A tryptophan on one strand of the histidine phosphatase from Schaalia was the most distinctive residue of the target site, which also took in neighbouring acidic loops and the end of a helix. Nothing described here was measured: both the structures and the effects of mutations were computed.

Target sequence: MAAPPCSVNNGEMEHTLVLVRHAHAEPYADGGDHARPLSSRGHEQARLLGQRLAQILPTCDVAVYSDARRTQETAEHLLRACPAEVAWADRSLYTAYPKDILTLISQINDARTLVIIGHEPTISEVGSLLAIDSHAISRGVPTATALVLRHNAEWSTLHDQQCELEVLYQG

Starting 71-residue minibinder: MSRATRRAYRRAIRIMRRVLRRKGEPGVRFDTTRPDYRLSESGKFAVFKFRFRDTRGRDTSILIAVRIRRS

Modelled complex:
Amino acid sequence: MAAPPCSVNNGEMEHTLVLVRHAHAEPYADGGDHARPLSSRGHEQARLLGQRLAQILPTCDVAVYSDARRTQETAEHLLRACPAEVAWADRSLYTAYPKDILTLISQINDARTLVIIGHEPTISEVGSLLAIDSHAISRGVPTATALVLRHNAEWSTLHDQQCELEVLYQG
Amino acid sequence: MSRATRRAYRRAIRIMRRVLRRKGEPGVRFDTTRPDYRLSESGKFAVFKFRFRDTRGRDTSILIAVRIRRS
Repeated sequence: MAAPPCSVNNGEMEHTLVLVRHAHAEPYADGGDHARPLSSRGHEQARLLGQRLAQILPTCDVAVYSDARRTQETAEHLLRACPAEVAWADRSLYTAYPKDILTLISQINDARTLVIIGHEPTISEVGSLLAIDSHAISRGVPTATALVLRHNAEWSTLHDQQCELEVLYQG
Repeated sequence: MSRATRRAYRRAIRIMRRVLRRKGEPGVRFDTTRPDYRLSESGKFAVFKFRFRDTRGRDTSILIAVRIRRS
């Protein structure tokens, strides 16, 4: 049995950020890119990823995700396994740049656990900015990959290269 | 809206103004009369969505999450 991470000590609570690239999607939809649904493989990827997340993060405080159909469907699978206190689909994450995601993270006050589901390359770029060691994600990540970033300070104090990174692959 | 939620909303408005200053858009107006929000089932958190038109003419939004506190 592994000991808890040393970064969790003496009155400070560990904060966990999970950045997720949506699962595999159909290449086309009549409503255009925003409307592309998950493929049958994508649904299975997301279901399995949810099961893995539940072993690490049985609940979360806040989940925010792109309002694209593929990210909403990914979120449905993940949040079924790892329920969120509050979940919100938002258009701003569909076209977000890394700085937009960092701004969002800094405004999530008092939450210990945060899940963000979005798109490449933004997901891996944010992960690379925040991780102490981002070697594993330097070229991006497959669909239905979760970047689990842990630190023991408030989100508002988060700076580059402060998080321990664990990567969960399903794809 | 409960007294605690109204207090959280006022806090969210102050945070939103700080965010706009950091983005270089301190004069941008947003609606504060109709809160667009979701509460957690436990009542522990609220997420407020603020829609605005930025200085480049884009319609956009910012989400601000706050813990609902009793006091």

In the starting model, binder Arg38, Val47, Lys49 and Leu63 surrounded that tryptophan, Trp88. Binder Ala65, on strand 3, formed backbone hydrogen bonds with target Gln107 and Asn109. Each candidate was made by mutating the best binder so far, called the baseline.

## Candidate 1

S40T, F45Y and R67Q together reduced predicted binding. In the baseline, loop residue Ser40 hydrogen-bonded to target Glu85, Phe45 on strand 2 lay against target Asp61, Asp110 and Ala111, and Arg67 on strand 3 engaged Asp110. The candidate could not be placed reliably, leaving the cause unresolved.

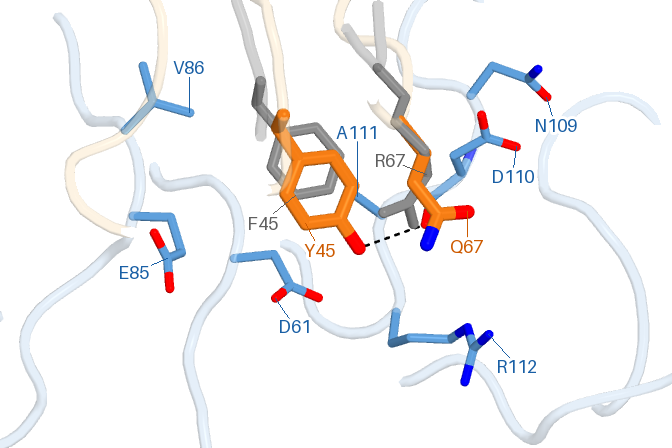
F45Y and R67Q near target Asp61, Glu85 and Asp110, with old side chains gray, new ones orange and target residues blue. These views use one predicted model apiece and draw its polar contacts as dashes; the text follows the consensus of the predictions, so the two can differ.

## Candidate 2

L63P made the modelled interaction much stronger and became the baseline. On strand 3, leucine had touched target Val64, Trp88, Asp90 and Leu104; proline kept Trp88 and gained a backbone hydrogen bond to target Gln107. The binder shifted, bringing its Ala65 onto Trp88 and its Phe45 onto target Val62, while its Lys49 lost a salt bridge to Asp90. The compact, rigid ring may have let the strand settle more favourably.

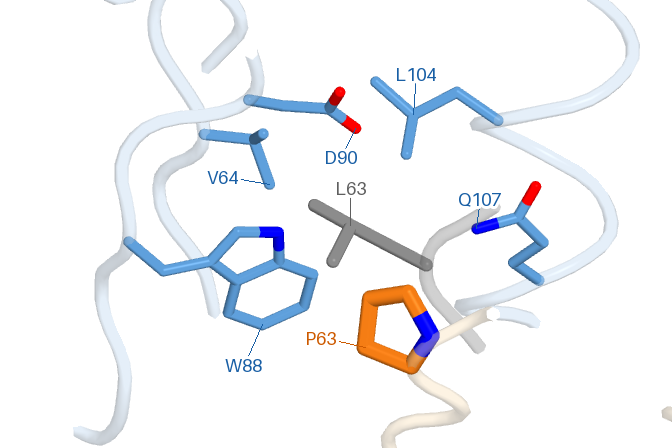
L63P with target Val64, Trp88, Asp90, Leu104 and Gln107.

## Candidate 3

F45H was predicted to weaken binding greatly. Binder Phe45 had nestled among target Asp61, Val62, Glu85, Asp110 and Ala111, whereas histidine yielded no dependable complex. Despite its acidic rim, this patch apparently preferred a nonpolar ring to a smaller, polar one.

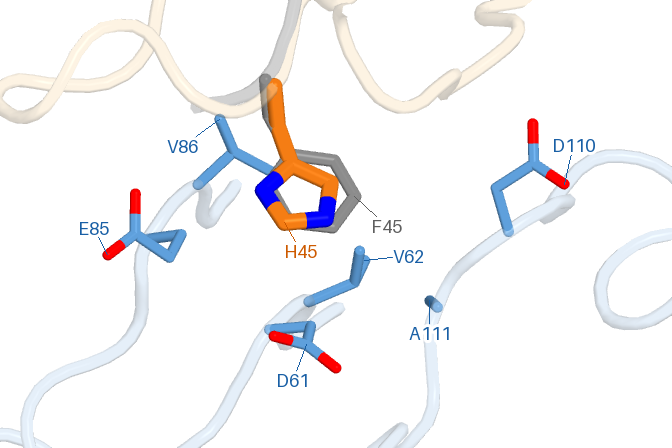
F45H among target Asp61, Val62, Glu85 and Ala111.

## Candidate 4

With I15R and F45Y, predicted binding fell sharply. Ile15 on binder helix 1 had rested on target Gln107, and neither new residue could be located with confidence. Tyrosine's hydroxyl may have fitted poorly where phenylalanine sat, although it was never tested alone.

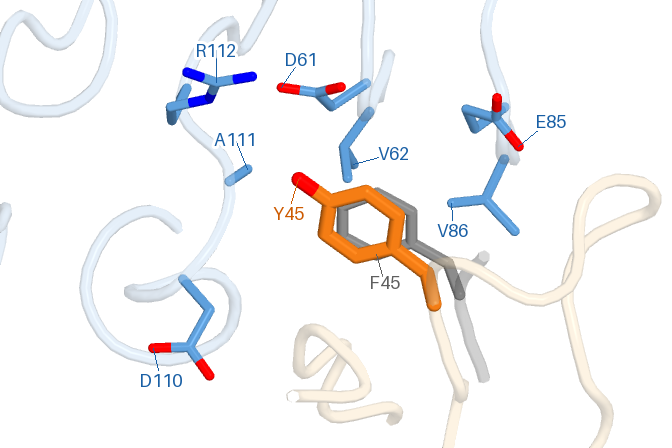
F45Y beside target Asp61, Val62, Glu85 and Asp110.

## Candidate 5

Combining I15F, K44M and P63Y left the modelled interaction much weaker. The binder moved, and its residues 15 and 44 lost their respective contacts with target Gln107 and Glu85. Tyr63 still touched target Trp88 but lacked proline's hydrogen bond to Gln107. Any of these losses could have contributed.

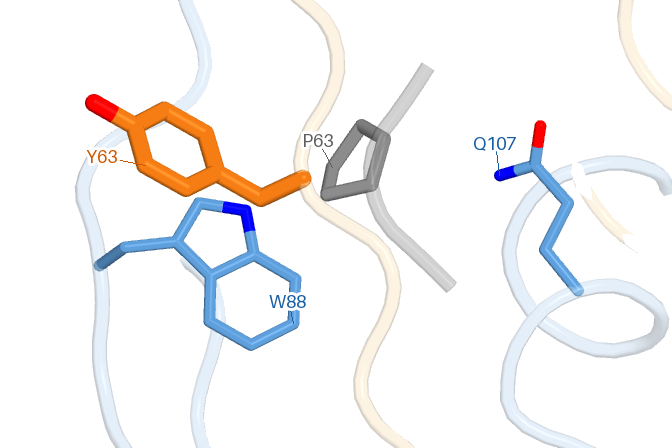
P63Y with target Trp88 and Gln107.

## Candidate 6

R67W was expected to reduce affinity markedly. Arginine had formed a salt bridge with target Asp61 and a backbone hydrogen bond to Asp110; tryptophan left the binder's position uncertain. A flexible, positive side chain probably suited these two carboxylates, even with target Arg112 nearby.

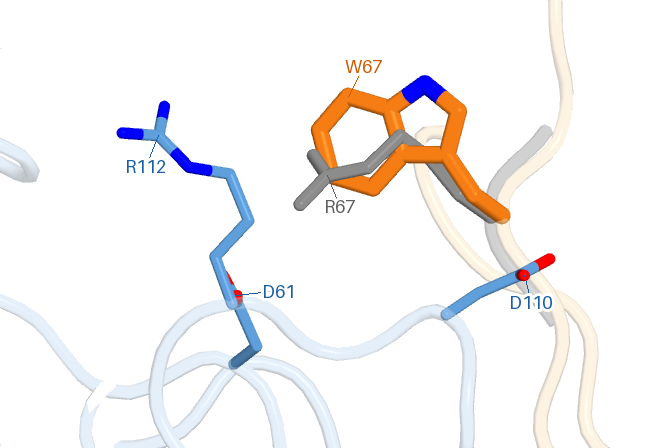
R67W near target Asp61, Asp110 and Arg112.

## Candidate 7

R11M, A65R and V66L greatly reduced predicted binding. Arg11 on binder helix 1 had paired with target Asp110, which binder Val66 only grazed, and Ala65 had sat against target Trp88 and Ile108. No reliable arrangement emerged. Crowding a long, charged arginine against these nonpolar residues was one plausible cause.

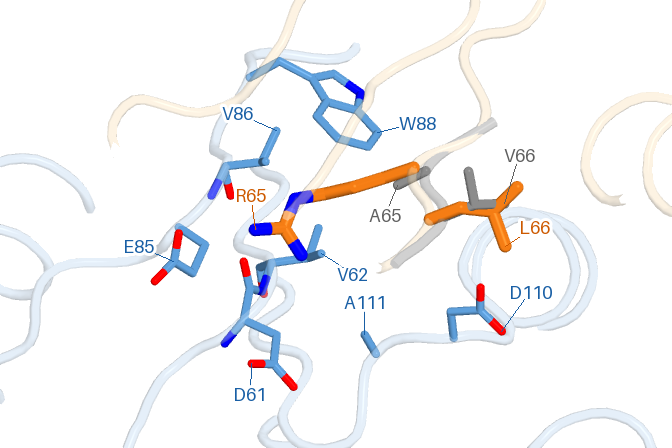
A65R and V66L overlaid on the earlier pose, near target Trp88 and Asp110.

## Candidate 8

The modelled interaction became far weaker with R22V, S40H and K44H. Arg22 on binder helix 1 had touched target Ser106, while loop residues Ser40 and Lys44 met target Glu85. The new contacts could not be established, but two histidine rings may have disturbed the loop's fit around that glutamate.

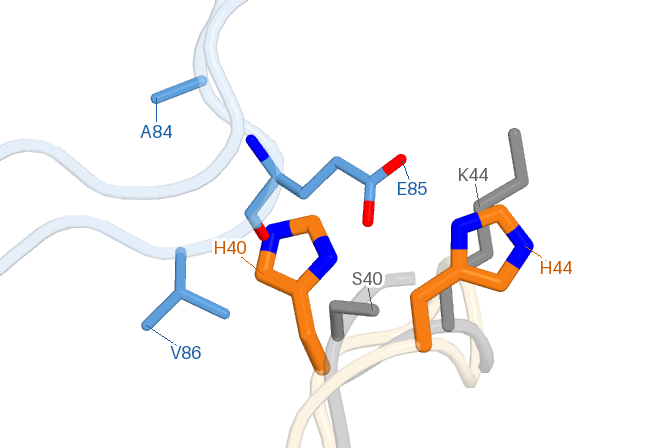
S40H and K44H beside target Ala84, Glu85 and Val86.

## Candidate 9

K23N with F45N was predicted to weaken binding substantially. The binder adopted a different orientation, with Asn23 and Asn45 hydrogen-bonded to the target backbone at Ser92 and Ala84. Because Lys23 had only brushed target Thr103, losing phenylalanine's broad packing seemed the likelier explanation.

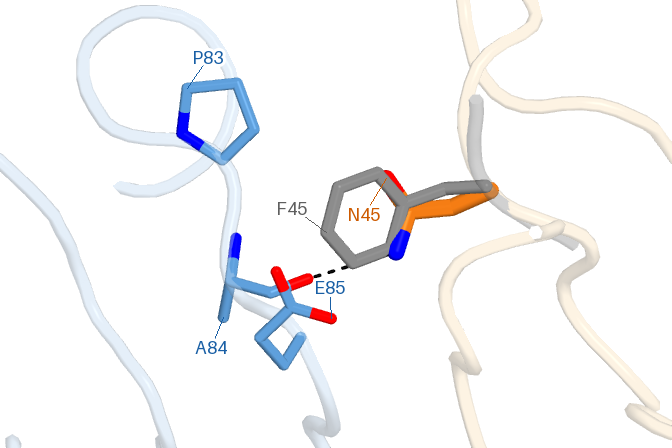
F45N near target Pro83, Ala84 and Glu85, with the old binder overlaid on the new pose.

## Candidate 10

Predicted binding was much reduced by V19I, S42M and A65I. Binder Ile19 and Ile65 kept their predecessors' partners, but Met42 bonded to target Glu85 through its backbone, and binder Phase45 lost target Val62 and Asp110. Removing serine's hydroxyl beside Glu85 may have been costly, though this was not isolated.

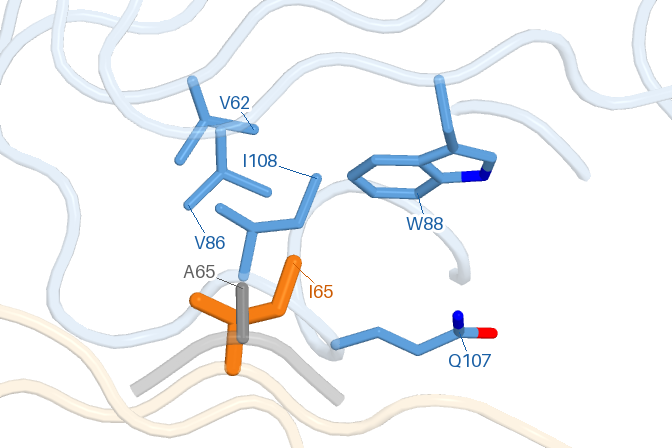
A65I among target Val86, Trp88, Gln107 and Ile108.

## Candidate 11

I15V and the reversion P63L were expected to reduce affinity severely. Both baseline residues had contacted target Gln107, and the candidate had no trustworthy placement. Undoing the proline probably mattered, but was an incomplete explanation, since the starting design had docked with leucine there.

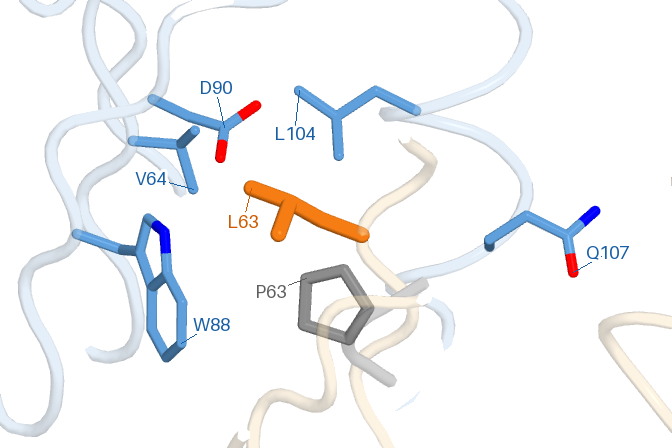
P63L with target Trp88, Asp90, Leu104 and Gln107.

## Candidate 12

I64F and R69Y made the modelled interaction far weaker. Binder Ile64 had leaned on target Gln107, and loop residue Arg69 had formed a salt bridge with target Asp110. Without a credible complex, the added bulk and the lost charge remained equally possible causes.

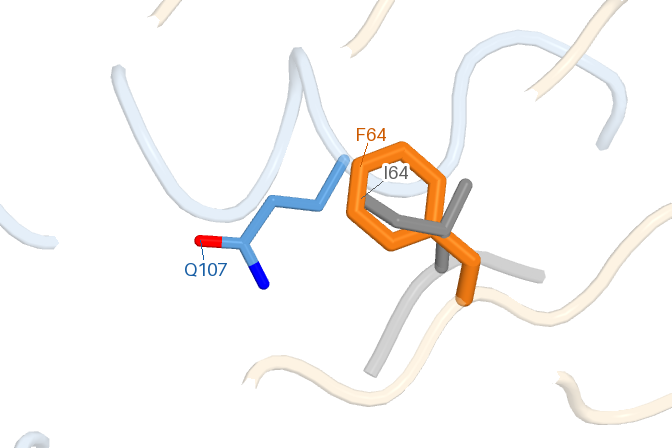
I64F overlaid on the earlier pose, beside target Gln107.

## Candidate 13

R18Q with A65I improved predicted binding, and both entered the baseline. Binder Arg18 had skimmed target Ser106 and Asn109, whereas glutamine made no lasting contact. Ile65 retained alanine's packing against target Trp88 and Ile108 and its backbone bond to Gln107. On helix 1, Val19 and Lys23 gained packing against target Ser106 and Thr103, perhaps offsetting contacts lost by binder Ile15 and Phe45. Neither mutation could be credited alone, but isoleucine by itself seemed unlikely to explain candidate 10.

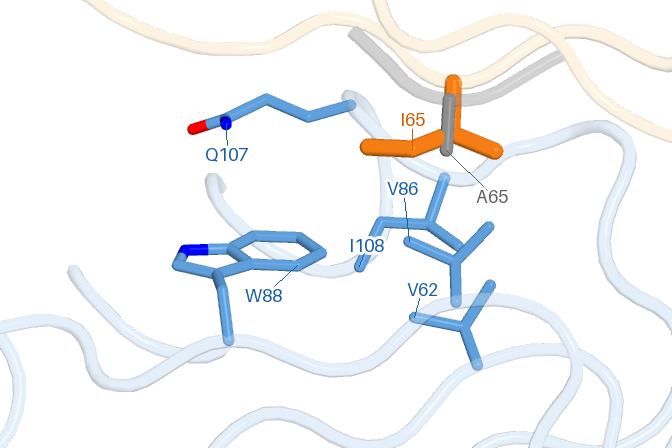
A65I with target Val62, Trp88, Gln107 and Ile108.

## Candidate 14

V47F and R67W were predicted to weaken binding greatly. Val47 on binder strand 2 had touched target Val86, and Arg67 had engaged target Asp61 and Asp110. No convincing complex formed, as with R67W alone, so little could be inferred about Phe47.

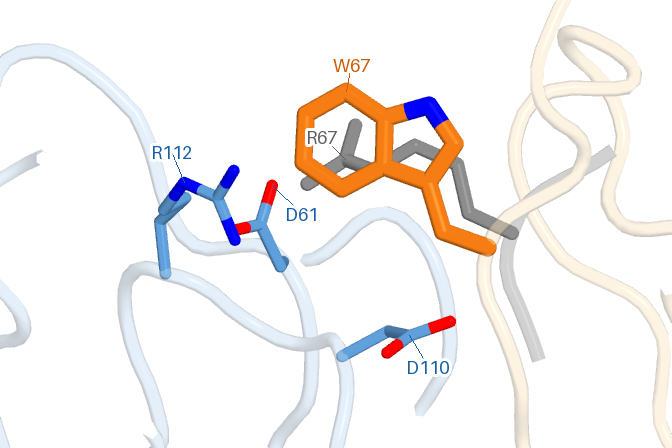
R67W beside target Asp61, Asp110 and Arg112.

## Candidate 15

The pair V66K and R67H weakened the modelled interaction. Binder Lys66 gained a hydrogen bond to target Asn109 and a salt bridge with Asp110. Binder His67 still touched Asp110 but lost arginine's bridge to target Asp61, suggesting that a positive charge one position earlier was no substitute.

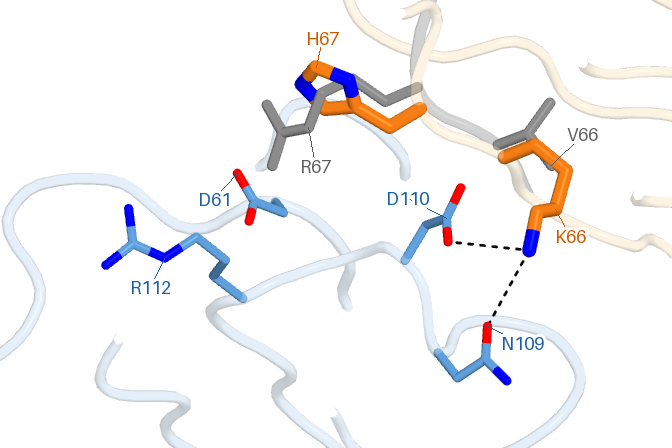
V66K and R67H near target Asp61, Asn109 and Asp110.

## Candidate 16

K49R left predicted binding essentially unchanged and was not kept. Neither lysine nor arginine at this strand 2 position made a persistent target contact, consistent with a neutral exchange of like charges.

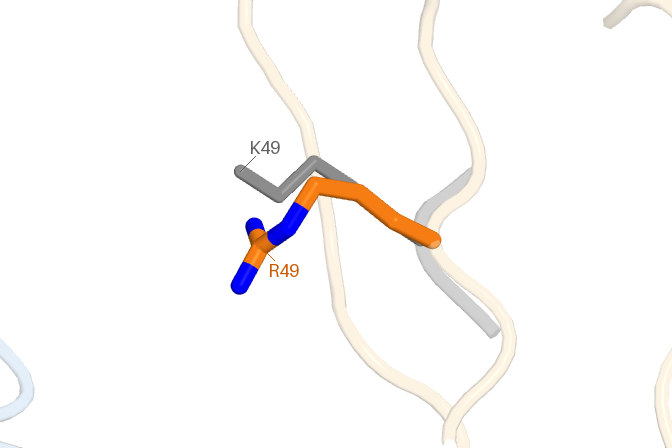
K49R, with no target residue close enough to be drawn.

## Candidate 17

R11I, I62V and I65A were expected to enhance affinity greatly, and all were carried forward. Binder residue 11 traded its salt bridge with target Asp110 for packing against Asn109, while binder Val62 stayed on target Gln107. Ala65 gave up target Ile108 but added a backbone hydrogen bond with Asn109. Binder Ile15 also reached Asn109 and Arg22 met target Thr103, as the helix contacts gained in candidate 13 disappeared. A closer fit around Asn109 plausibly explained the gain, though no mutation was isolated.

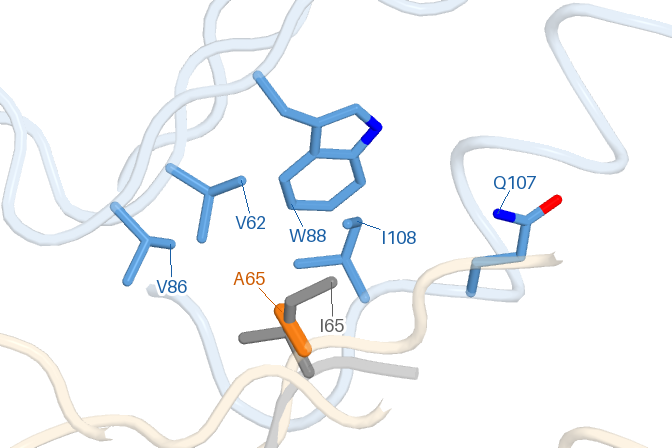
I65A among target Val86, Trp88, Gln107 and Ile108.

## Candidate 18

S40V and A65Y sharply reduced predicted binding. The candidate had no well-defined position on the target. Valine lacked the hydroxyl that binder Ser40 could offer target Glu85, and tyrosine may have been too large to sit against target Trp88 while preserving the backbone pairing.

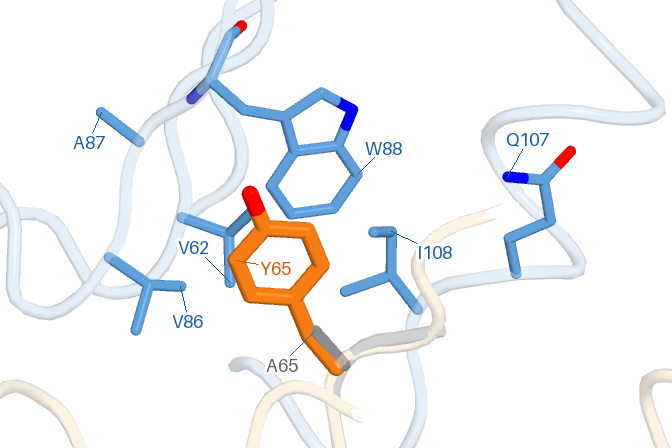
A65Y overlaid on the earlier pose, near target Trp88, Gln107 and Ile108.

## The resulting design

Candidate 17 was the best overall, with predicted binding much improved over the start. It carried R11I, R18Q, I62V and L63P, with position 65 back at alanine.

Final sequence: MSRATRRAYRIAIRIMRQVLRRKGEPGVRFDTTRPDYRLSESGKFAVFKFRFRDTRGRDTSVPIAVRIRRS

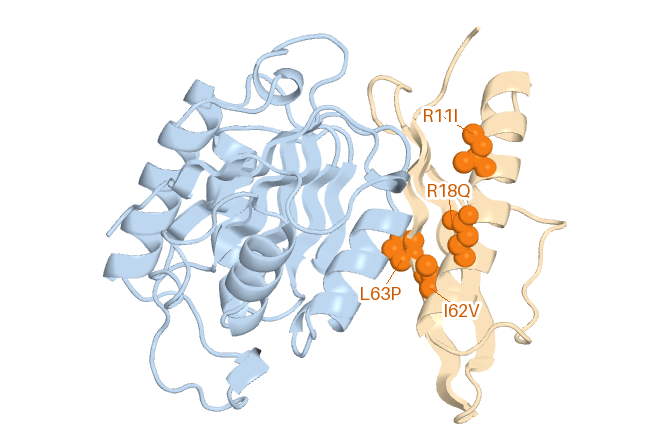
The final complex, with the target pale blue, the binder pale orange and side chains that differ from the start as orange spheres.

The predictions favoured a binder whose strand 3 hydrogen-bonded through its backbone to target Gln107 and Asn109, with compact Pro63 and Ala65 joining Val47 against target Trp88. Proline was the only improvement shown in isolation. Isoleucine at position 65 was tolerated in one setting, whereas arginine and tyrosine appeared only in combinations predicted to bind far more weakly.

Around this centre, the models preferred binder Phe45 against target Val62 and Ala111, and binder Arg67 between target Asp61 and Asp110. Less direct evidence, from combined mutations, supported serines at binder positions 40 and 42 beside target Glu85, Arg69 near Asp110, and nonpolar Ile11 and Ile15 over Asn109. The predictions argued against making position 45 more polar, removing the arginine at 67, or placing bulky side chains at 63 or in the serine loop.